Designing a nanobody against an Actinomycetes zinc finger protein

Target, a zinc finger protein from Actinomycetes: MADSRAPSHPQRWRKVSTWETVQVEDRRMCASCRTVVRSYTYRFHPADSPFYERCVWLSWCSGCRVYTGAMVNVPRDQVLPDALASLRPEERERLKASEIRLVEYLSSRPEDT

Starting nanobody, numbered sequentially along the chain: QVQLQESGGGLVQAGGSLRLSCAASGGTSSRPSMGWFRQAPGKEREFVAASRGSGSPRYYADSVRGRFTISRDNAKNTVYLEMNSLKPEDTAVYYCAASTGSGGPPGDPELVGFWGQGTQVTVSS

Predicted starting complex, target first:
Amino acid sequence: MADSRAPSHPQRWRKVSTWETVQVEDRRMCASCRTVVRSYTYRFHPADSPFYERCVWLSWCSGCRVYTGAMVNVPRDQVLPDALASLRPEERERLKASEIRLVEYLSSRPEDT
Amino acid sequence: QVQLQESGGGLVQAGGSLRLSCAASGGTSSRPSMGWFRQAPGKEREFVAASRGSGSPRYYADSVRGRFTISRDNAKNTVYLEMNSLKPEDTAVYYCAASTGSGGPPGDPELVGFWGQGTQVTVSS
């Protein structure tokens, strides 16, 4: 008997090393729930830090509530889209200090924000 | 499906330069994020560099920052990896990688949608 009801609402995000994804036409999608895989890259260090170019890259599936992350270097002259631009400094730093809170915040917003 | 064709690998002396190319074909009209991974014998495949479909942002591993430059020719759907100041430690098979849609640069090889066949780069001391 196939039970098509997974836990109805995963309540917490889980950090995983990876998960199964599939390519459907022009979109990368989660194999389990078919939600489009999203990503976000952000500056973690202050602009005057020698480590400013070391950025955090996150990728996630909102349907399964799993995410992964890595460190990547982005040259300091490159402009990264900033999904947190409208937030007050304290909230920006709070979100950037917690990958789970940041992914939860981004997942609740339209993809192209 | 997207097909990736690498070229430009070879043997070079330490301190030398090499330029890799990777052309993408067979996909839809979207311009994929494209990049490079490498795998040395006995090591796991590691991220090297990537460029989003628009050509920006560009991302680099720490080990190649300042020495390698990724660029792309949007008209040809081709990315290039200019490798300067090569070291013996850069010896590896270099794989072109592509992801389409909202997936970011290929930071994790298991999230990469498409792989090339690889091109050998050997840096002699």

Every structure and outcome here reflects how a predictive model sees the interface, and none comes from a laboratory measurement.

Variant 1. The replacement p.Pro32Tyr, in the binder's CDR1, is predicted to destabilize the complex severely. Pro32 has no steady contact with the target, and the variant cannot be placed reliably, so contacts do not explain the loss. The proline may help shape its loop.

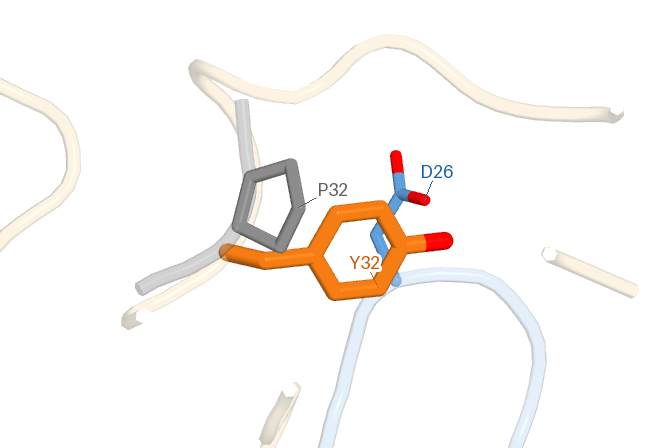
The p.Pro32Tyr variant laid onto the baseline pose near target Asp26, with the old side chain gray, the new one orange and the target blue. Only one of the repeated predictions is pictured each time, with dashes for its possible hydrogen bonds; a bond that most other predictions lack is treated as absent in the text.

Variant 2. With p.Asp108His, in CDR3, the modelled interaction gets much stronger. Binder Asp108 grazes target Ser17, Thr18 and Trp57; the histidine grazes target Ser17, Trp57 and Thr68, and binder Arg65 gains a hydrogen bond to target Asn73. These small shifts hardly explain the gain, though a largely neutral ring may suit the tryptophan's surroundings better than a carboxylate. This becomes the baseline.

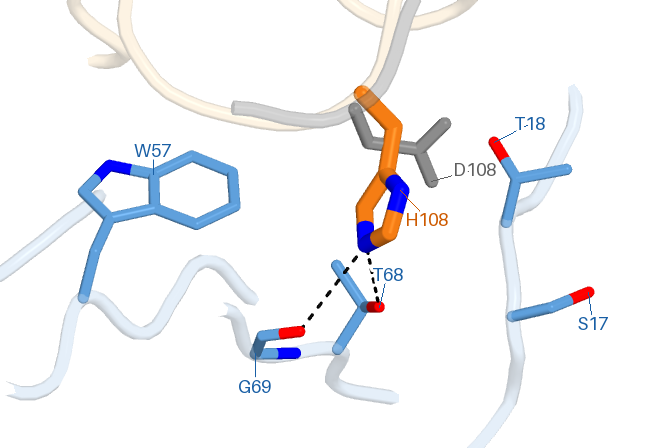
The p.Asp108His replacement beside target Ser17, Trp57 and Thr68.

Variant 3. The combination p.Pro57Thr/p.Thr100Val/p.Gly101Phe badly underperforms in silico. In the baseline, binder Pro57 in CDR2 rests on target Leu80 and Pro81, while binder Thr100 in CDR3 hydrogen-bonds to target Gln23 and the Asp26 backbone. No dependable pose emerges for the variant. Valine lacks threonine's hydroxyl and phenylalanine may crowd the loop, but neither effect is isolated.

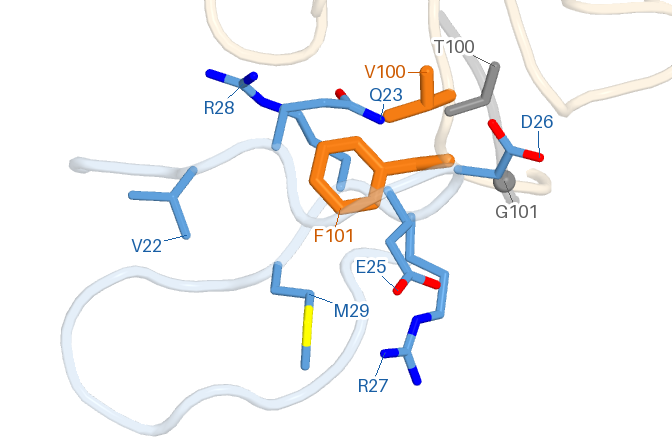
The p.Thr100Val/p.Gly101Phe replacements laid onto the baseline pose near target Gln23, Asp26 and Arg28.

Variant 4. In CDR3, p.Ser102Tyr/p.Gly104Arg/p.Gly107Asp is predicted to impair binding greatly. Binder Ser102 hydrogen-bonds with target Val37, Ser39 and Glu111, and the glycines brush target Ser39 and Trp57. The variant has no trustworthy placement, perhaps because this stretch cannot accommodate so much added bulk and charge.

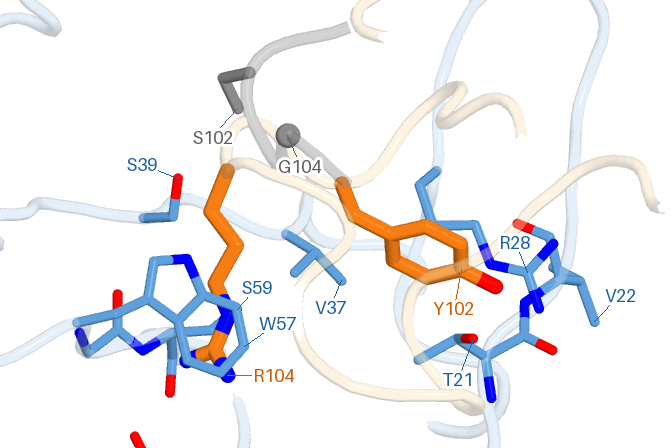
The p.Ser102Tyr/p.Gly104Arg replacements laid onto the baseline pose near target Val37, Ser39 and Trp57.

Variant 5. The modelled interaction gets weaker with p.Thr28Ile/p.Gly103Leu/p.His108Gln/p.Glu110Ala. In CDR1, binder Ile28 loses threonine's hydrogen bond to target Asp26, and in CDR3, binder residue 110 loses its backbone bond to target Arg28. Binder Leu103 now lies against target Arg28 and Val37, and binder Gln108 against target Trp57, but this added packing apparently does not compensate.

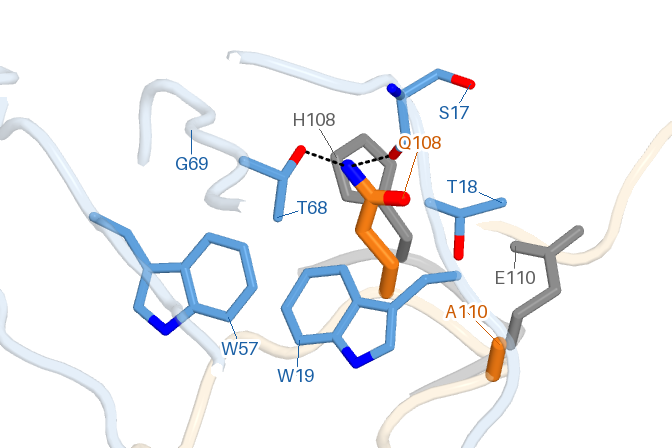
The p.His108Gln/p.Glu110Ala replacements beside target Thr18, Trp19 and Trp57.

Variant 6. On its own, p.Gly104Pro in CDR3 is predicted to destabilize the complex sharply. Glycine lightly touches target Ser39, whereas proline finds no steady partner. Despite some new contacts elsewhere, binder Glu110 loses backbone hydrogen bonds to target Thr21 and Arg28, and binder Leu111 leaves target Trp19. Proline's restricted backbone probably shifts this version of the loop.

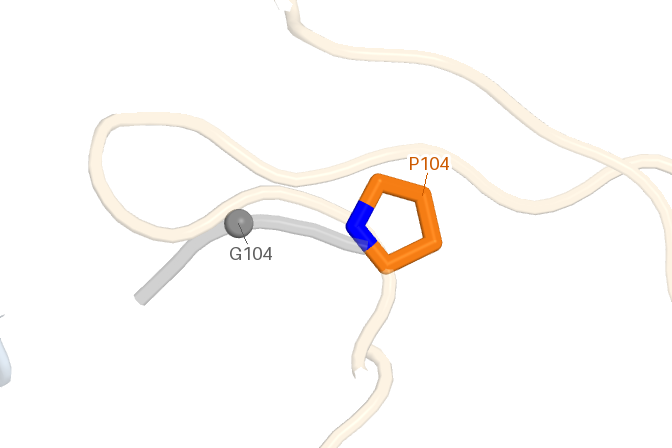
The p.Gly104Pro replacement, with the old binder laid onto the new pose and no target residue close enough to draw.

Variant 7. In CDR2, p.Pro57Leu leaves predicted binding about the same. Leucine keeps the contact with target Pro81 but gives up Leu80, while binder Arg58 and His108 settle against target Gln78 and Trp57, respectively. The exchange appears even, and the baseline keeps its proline.

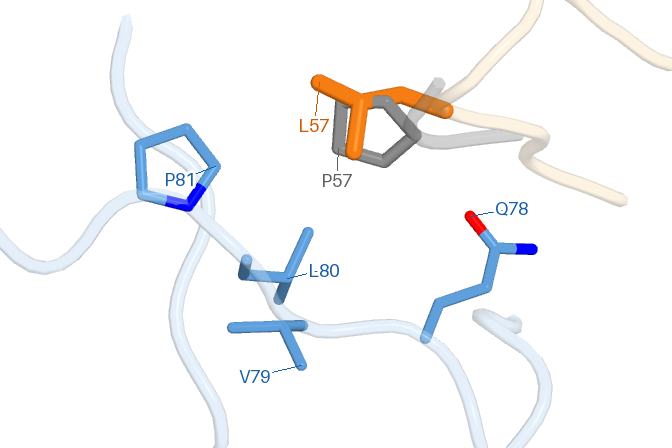
The p.Pro57Leu replacement beside target Gln78, Leu80 and Pro81.

Variant 8. The CDR3 set p.Ser99Asp/p.Thr100Arg/p.Gly107Pro/p.Leu111Phe is predicted to improve binding. Where serine had no steady partner, binder Asp99 forms a salt bridge with target Arg28, and binder Arg100 forms another with target Asp26. Binder Pro107 covers target Trp57, Ala70 and Val72, where glycine only skimmed the tryptophan. Binder Phe111 keeps leucine's contacts with target Trp19, Thr21 and Trp57 and adds Arg28 and Thr68. Matched charges and fuller packing plausibly outweigh the lost backbone bonds of binder Glu110, though no single replacement can be credited. All four enter the baseline.

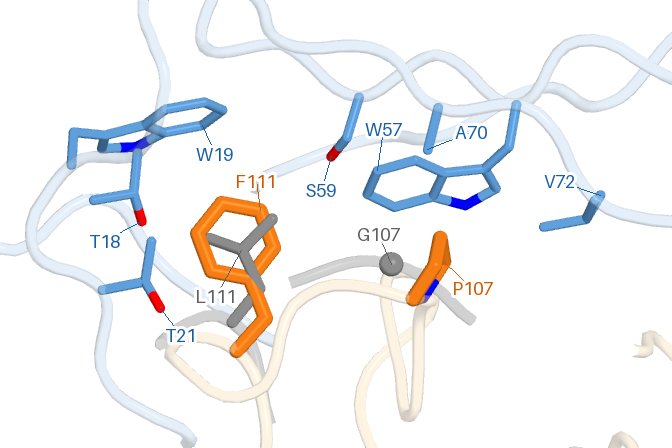
The p.Gly107Pro/p.Leu111Phe replacements beside target Trp19, Trp57, Ala70 and Val72.

Variant 9. With p.Tyr59Asn/p.Pro107Phe/p.Phe114Tyr, the design underperforms in silico by a wide margin. Binder Tyr59, in CDR2, lies across target Thr41, Val72 and Val74, a largely nonpolar patch that a short, polar asparagine would probably cover poorly. Phenylalanine may also disturb the fit of binder position 107 against target Trp57. The variant yields no reliable pose to check either idea.

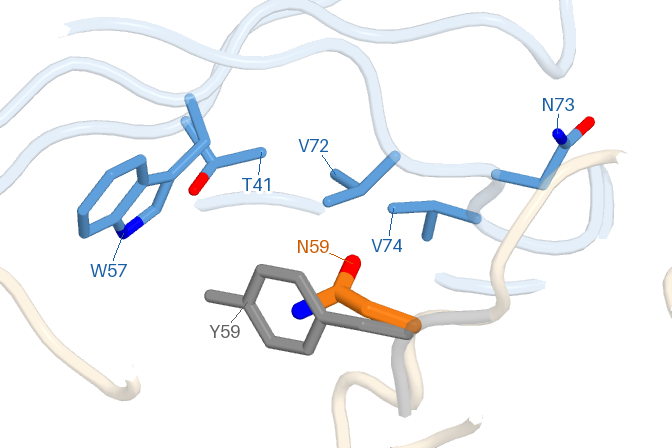
The p.Tyr59Asn replacement laid onto the baseline pose near target Thr41, Val72 and Val74.

Variant 10. Together, p.Ser56Gly/p.Gly104Pro/p.Val112Tyr are predicted to stabilize the complex. Binder Gly56, like the serine before it, only grazes target Gln78, and binder Tyr112 has no steady contact. Binder Pro104, however, nestles against target Ser39, Tyr40 and Thr41, and its backbone hydrogen-bonds to target Ser39 and Trp57. The same proline fares badly in variant 6, so its effect seems to depend on context, either the remodelled CDR3 or the accompanying replacements. All three are carried forward.

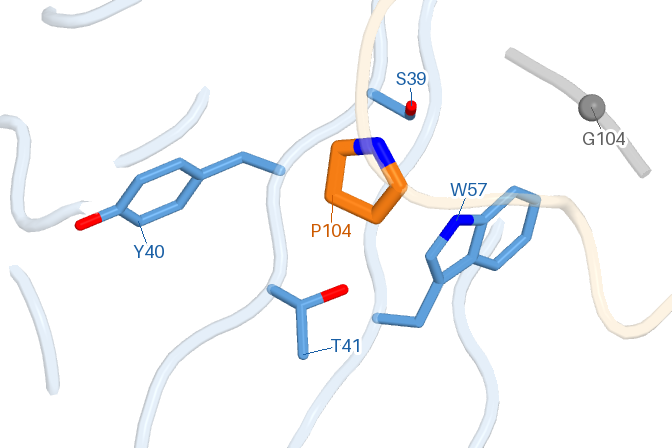
The p.Gly104Pro replacement beside target Ser39, Tyr40, Thr41 and Trp57, with the old binder laid onto the new pose.

Variant 11. The modelled interaction is essentially unchanged by p.Arg100Asn. Asparagine preserves the hydrogen bonds to target Gln23 and the Glu25 backbone but loses arginine's packing and its salt bridge with target Asp26. That bridge therefore looks dispensable. The baseline retains arginine.

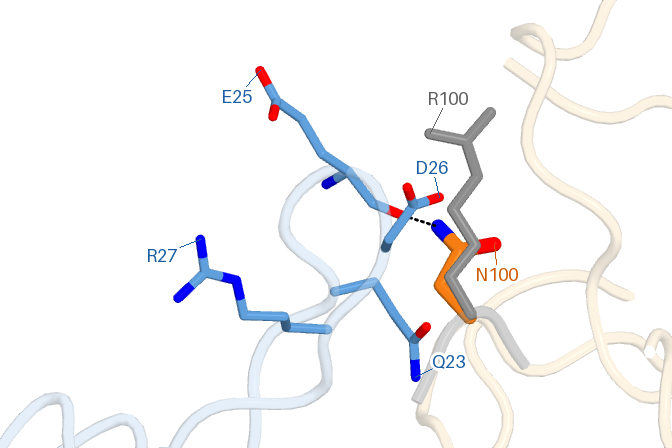
The p.Arg100Asn replacement beside target Gln23, Glu25 and Asp26.

Variant 12. Introducing p.Pro107Arg/p.Phe111Ile/p.Gly113Ala into CDR3 is predicted to impair binding severely. Binder Pro107 and Phe111 both lean on target Trp57 in the baseline, and the variant cannot be positioned with confidence. A charge beside that nonpolar surface and the loss of a broad aromatic ring are both plausible causes.

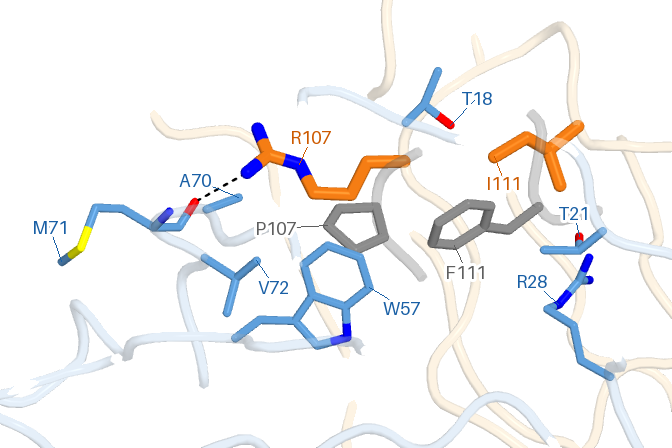
The p.Pro107Arg/p.Phe111Ile replacements beside target Thr21, Trp57 and Val72.

Variant 13. The modelled interaction gets far weaker with p.Arg52Ser/p.Arg100Ser/p.Pro107Trp. Binder residue 52 loses a glancing contact with target Pro81, and binder Ser100 lacks the bond to the target's Glu25 backbone as well as the Asp26 salt bridge. Binder Trp107 reaches target Trp57, Ala70 and Val72, but binder Pro104 loses its hydrogen bond to target Trp57 and binder His108 its packing there. The bulky ring may displace its neighbours, although the other replacements could contribute.

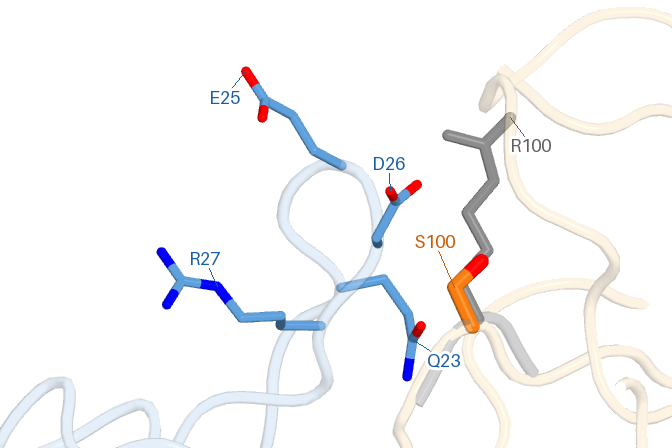
The p.Arg100Ser replacement beside target Gln23, Glu25 and Asp26.

Variant 14. At the end of CDR3, p.Phe114Arg performs on a par with the baseline in silico. Phenylalanine rests on target Gln23, while arginine makes no lasting contact, suggesting that this packing contributes little. The replacement is not kept.

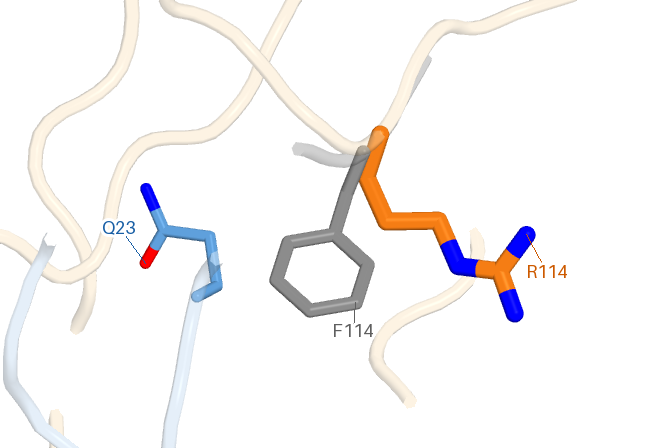
The p.Phe114Arg replacement beside target Gln23.

Variant 15. The set p.Gly101Arg/p.Ser102Arg/p.Pro104Gln/p.Glu110Gly is predicted to destabilize the complex greatly. Binder Arg101 brings its positive charge close to target Arg28, and binder Gln104 merely brushes the surface where proline packed and hydrogen-bonded. Binder Arg102 gains a salt bridge with target Asp26, but binder Ser30, Asp99 and Arg100 lose hydrogen bonds. Repulsion and a poorly seated loop may both be involved.

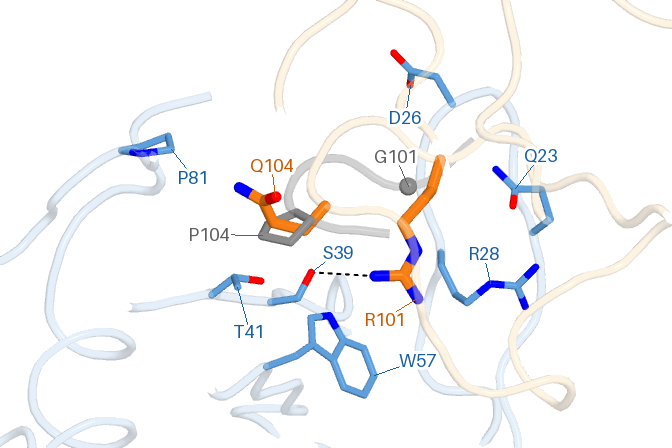
The p.Gly101Arg/p.Pro104Gln replacements beside target Arg28, Ser39 and Trp57.

Variant 16. Taken alone, p.Ser102Arg makes no appreciable difference to predicted binding. Serine's hydrogen bond to target Glu111 gives way to a salt bridge with target Asp26, but binder Arg100 loses its own bridge, and the new arginine sits against the like-charged target Arg27. These effects seem to cancel, so this replacement by itself does not explain variant 15. Serine stays.

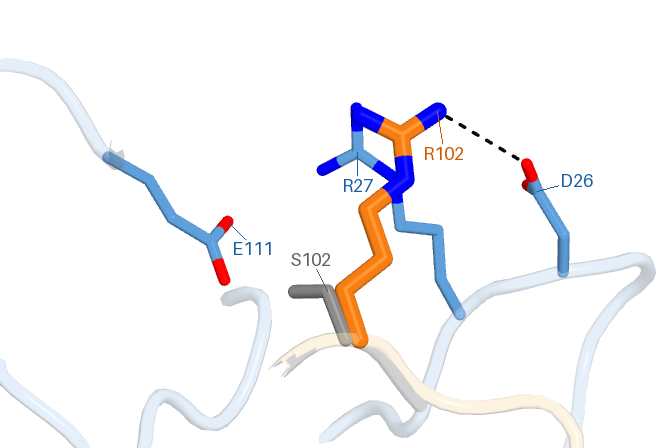
The p.Ser102Arg replacement beside target Asp26, Arg27 and Glu111.

Variant 17. Carrying p.Ser30Leu/p.Arg52Pro/p.Gly101Lys/p.Phe111Leu, the design underperforms in silico. Binder Leu30 touches target Asp26 but loses serine's hydrogen bond, and the salt bridge of binder Arg100 also disappears. Binder Leu111 keeps target Arg28 and Trp57 but no longer covers Trp19, Thr21 or Thr68. Reduced packing and lost polar contacts may share responsibility.

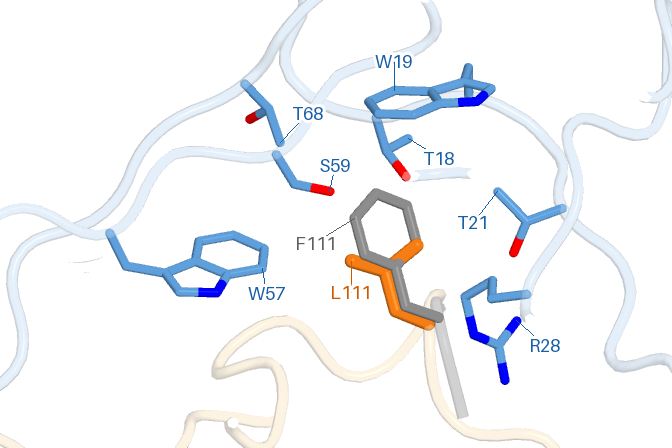
The p.Phe111Leu replacement beside target Trp19, Thr21, Trp57 and Thr68.

The best design overall is variant 10, which combines p.Ser56Gly/p.Ser99Asp/p.Thr100Arg/p.Gly104Pro/p.Gly107Pro/p.Asp108His/p.Leu111Phe/p.Val112Tyr. It far outperforms the starting nanobody in silico, and its interface is predicted with confidence.

Final sequence: QVQLQESGGGLVQAGGSLRLSCAASGGTSSRPSMGWFRQAPGKEREFVAASRGSGGPRYYADSVRGRFTISRDNAKNTVYLEMNSLKPEDTAVYYCAADRGSGPPPPHPEFYGFWGQGTQVTVSS

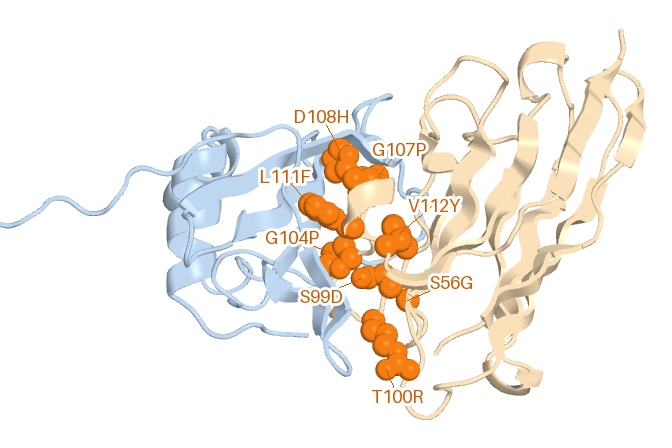
The whole final complex, with the target pale blue, the binder pale orange and side chains that differ from the start as orange spheres.

The predictions favor a CDR3 that gathers compact rings around target Trp57. On the binder, that means proline at 107, histidine rather than aspartate at 108, and phenylalanine at 111, broad enough to reach target Trp19 and Thr68. Of these, only the histidine's benefit is isolated. Binder Pro104 fits against target Ser39 to Thr41, but only in a suitable sequence context.

Around this core, the favored binder pairs Asp99 with target Arg28 and offers arginine or asparagine at 100 to hydrogen-bond with the target's Glu25 backbone. It keeps its own Ser30 as a partner for target Asp26 and its aromatic Tyr59 over target Thr41 and Val74. Its framework residues Tyr60, Asp62 and Arg65, never varied here, bond to target Asn73, Arg54 and Glu53, respectively.

Binder positions 57, 102 and 114 each tolerate the single replacement tried. The predictions disfavor tyrosine at binder position 32 and, on the less certain evidence of combined replacements, large side chains at 101 or 107, a small polar residue at 59, and loss of the aromatic ring at 111.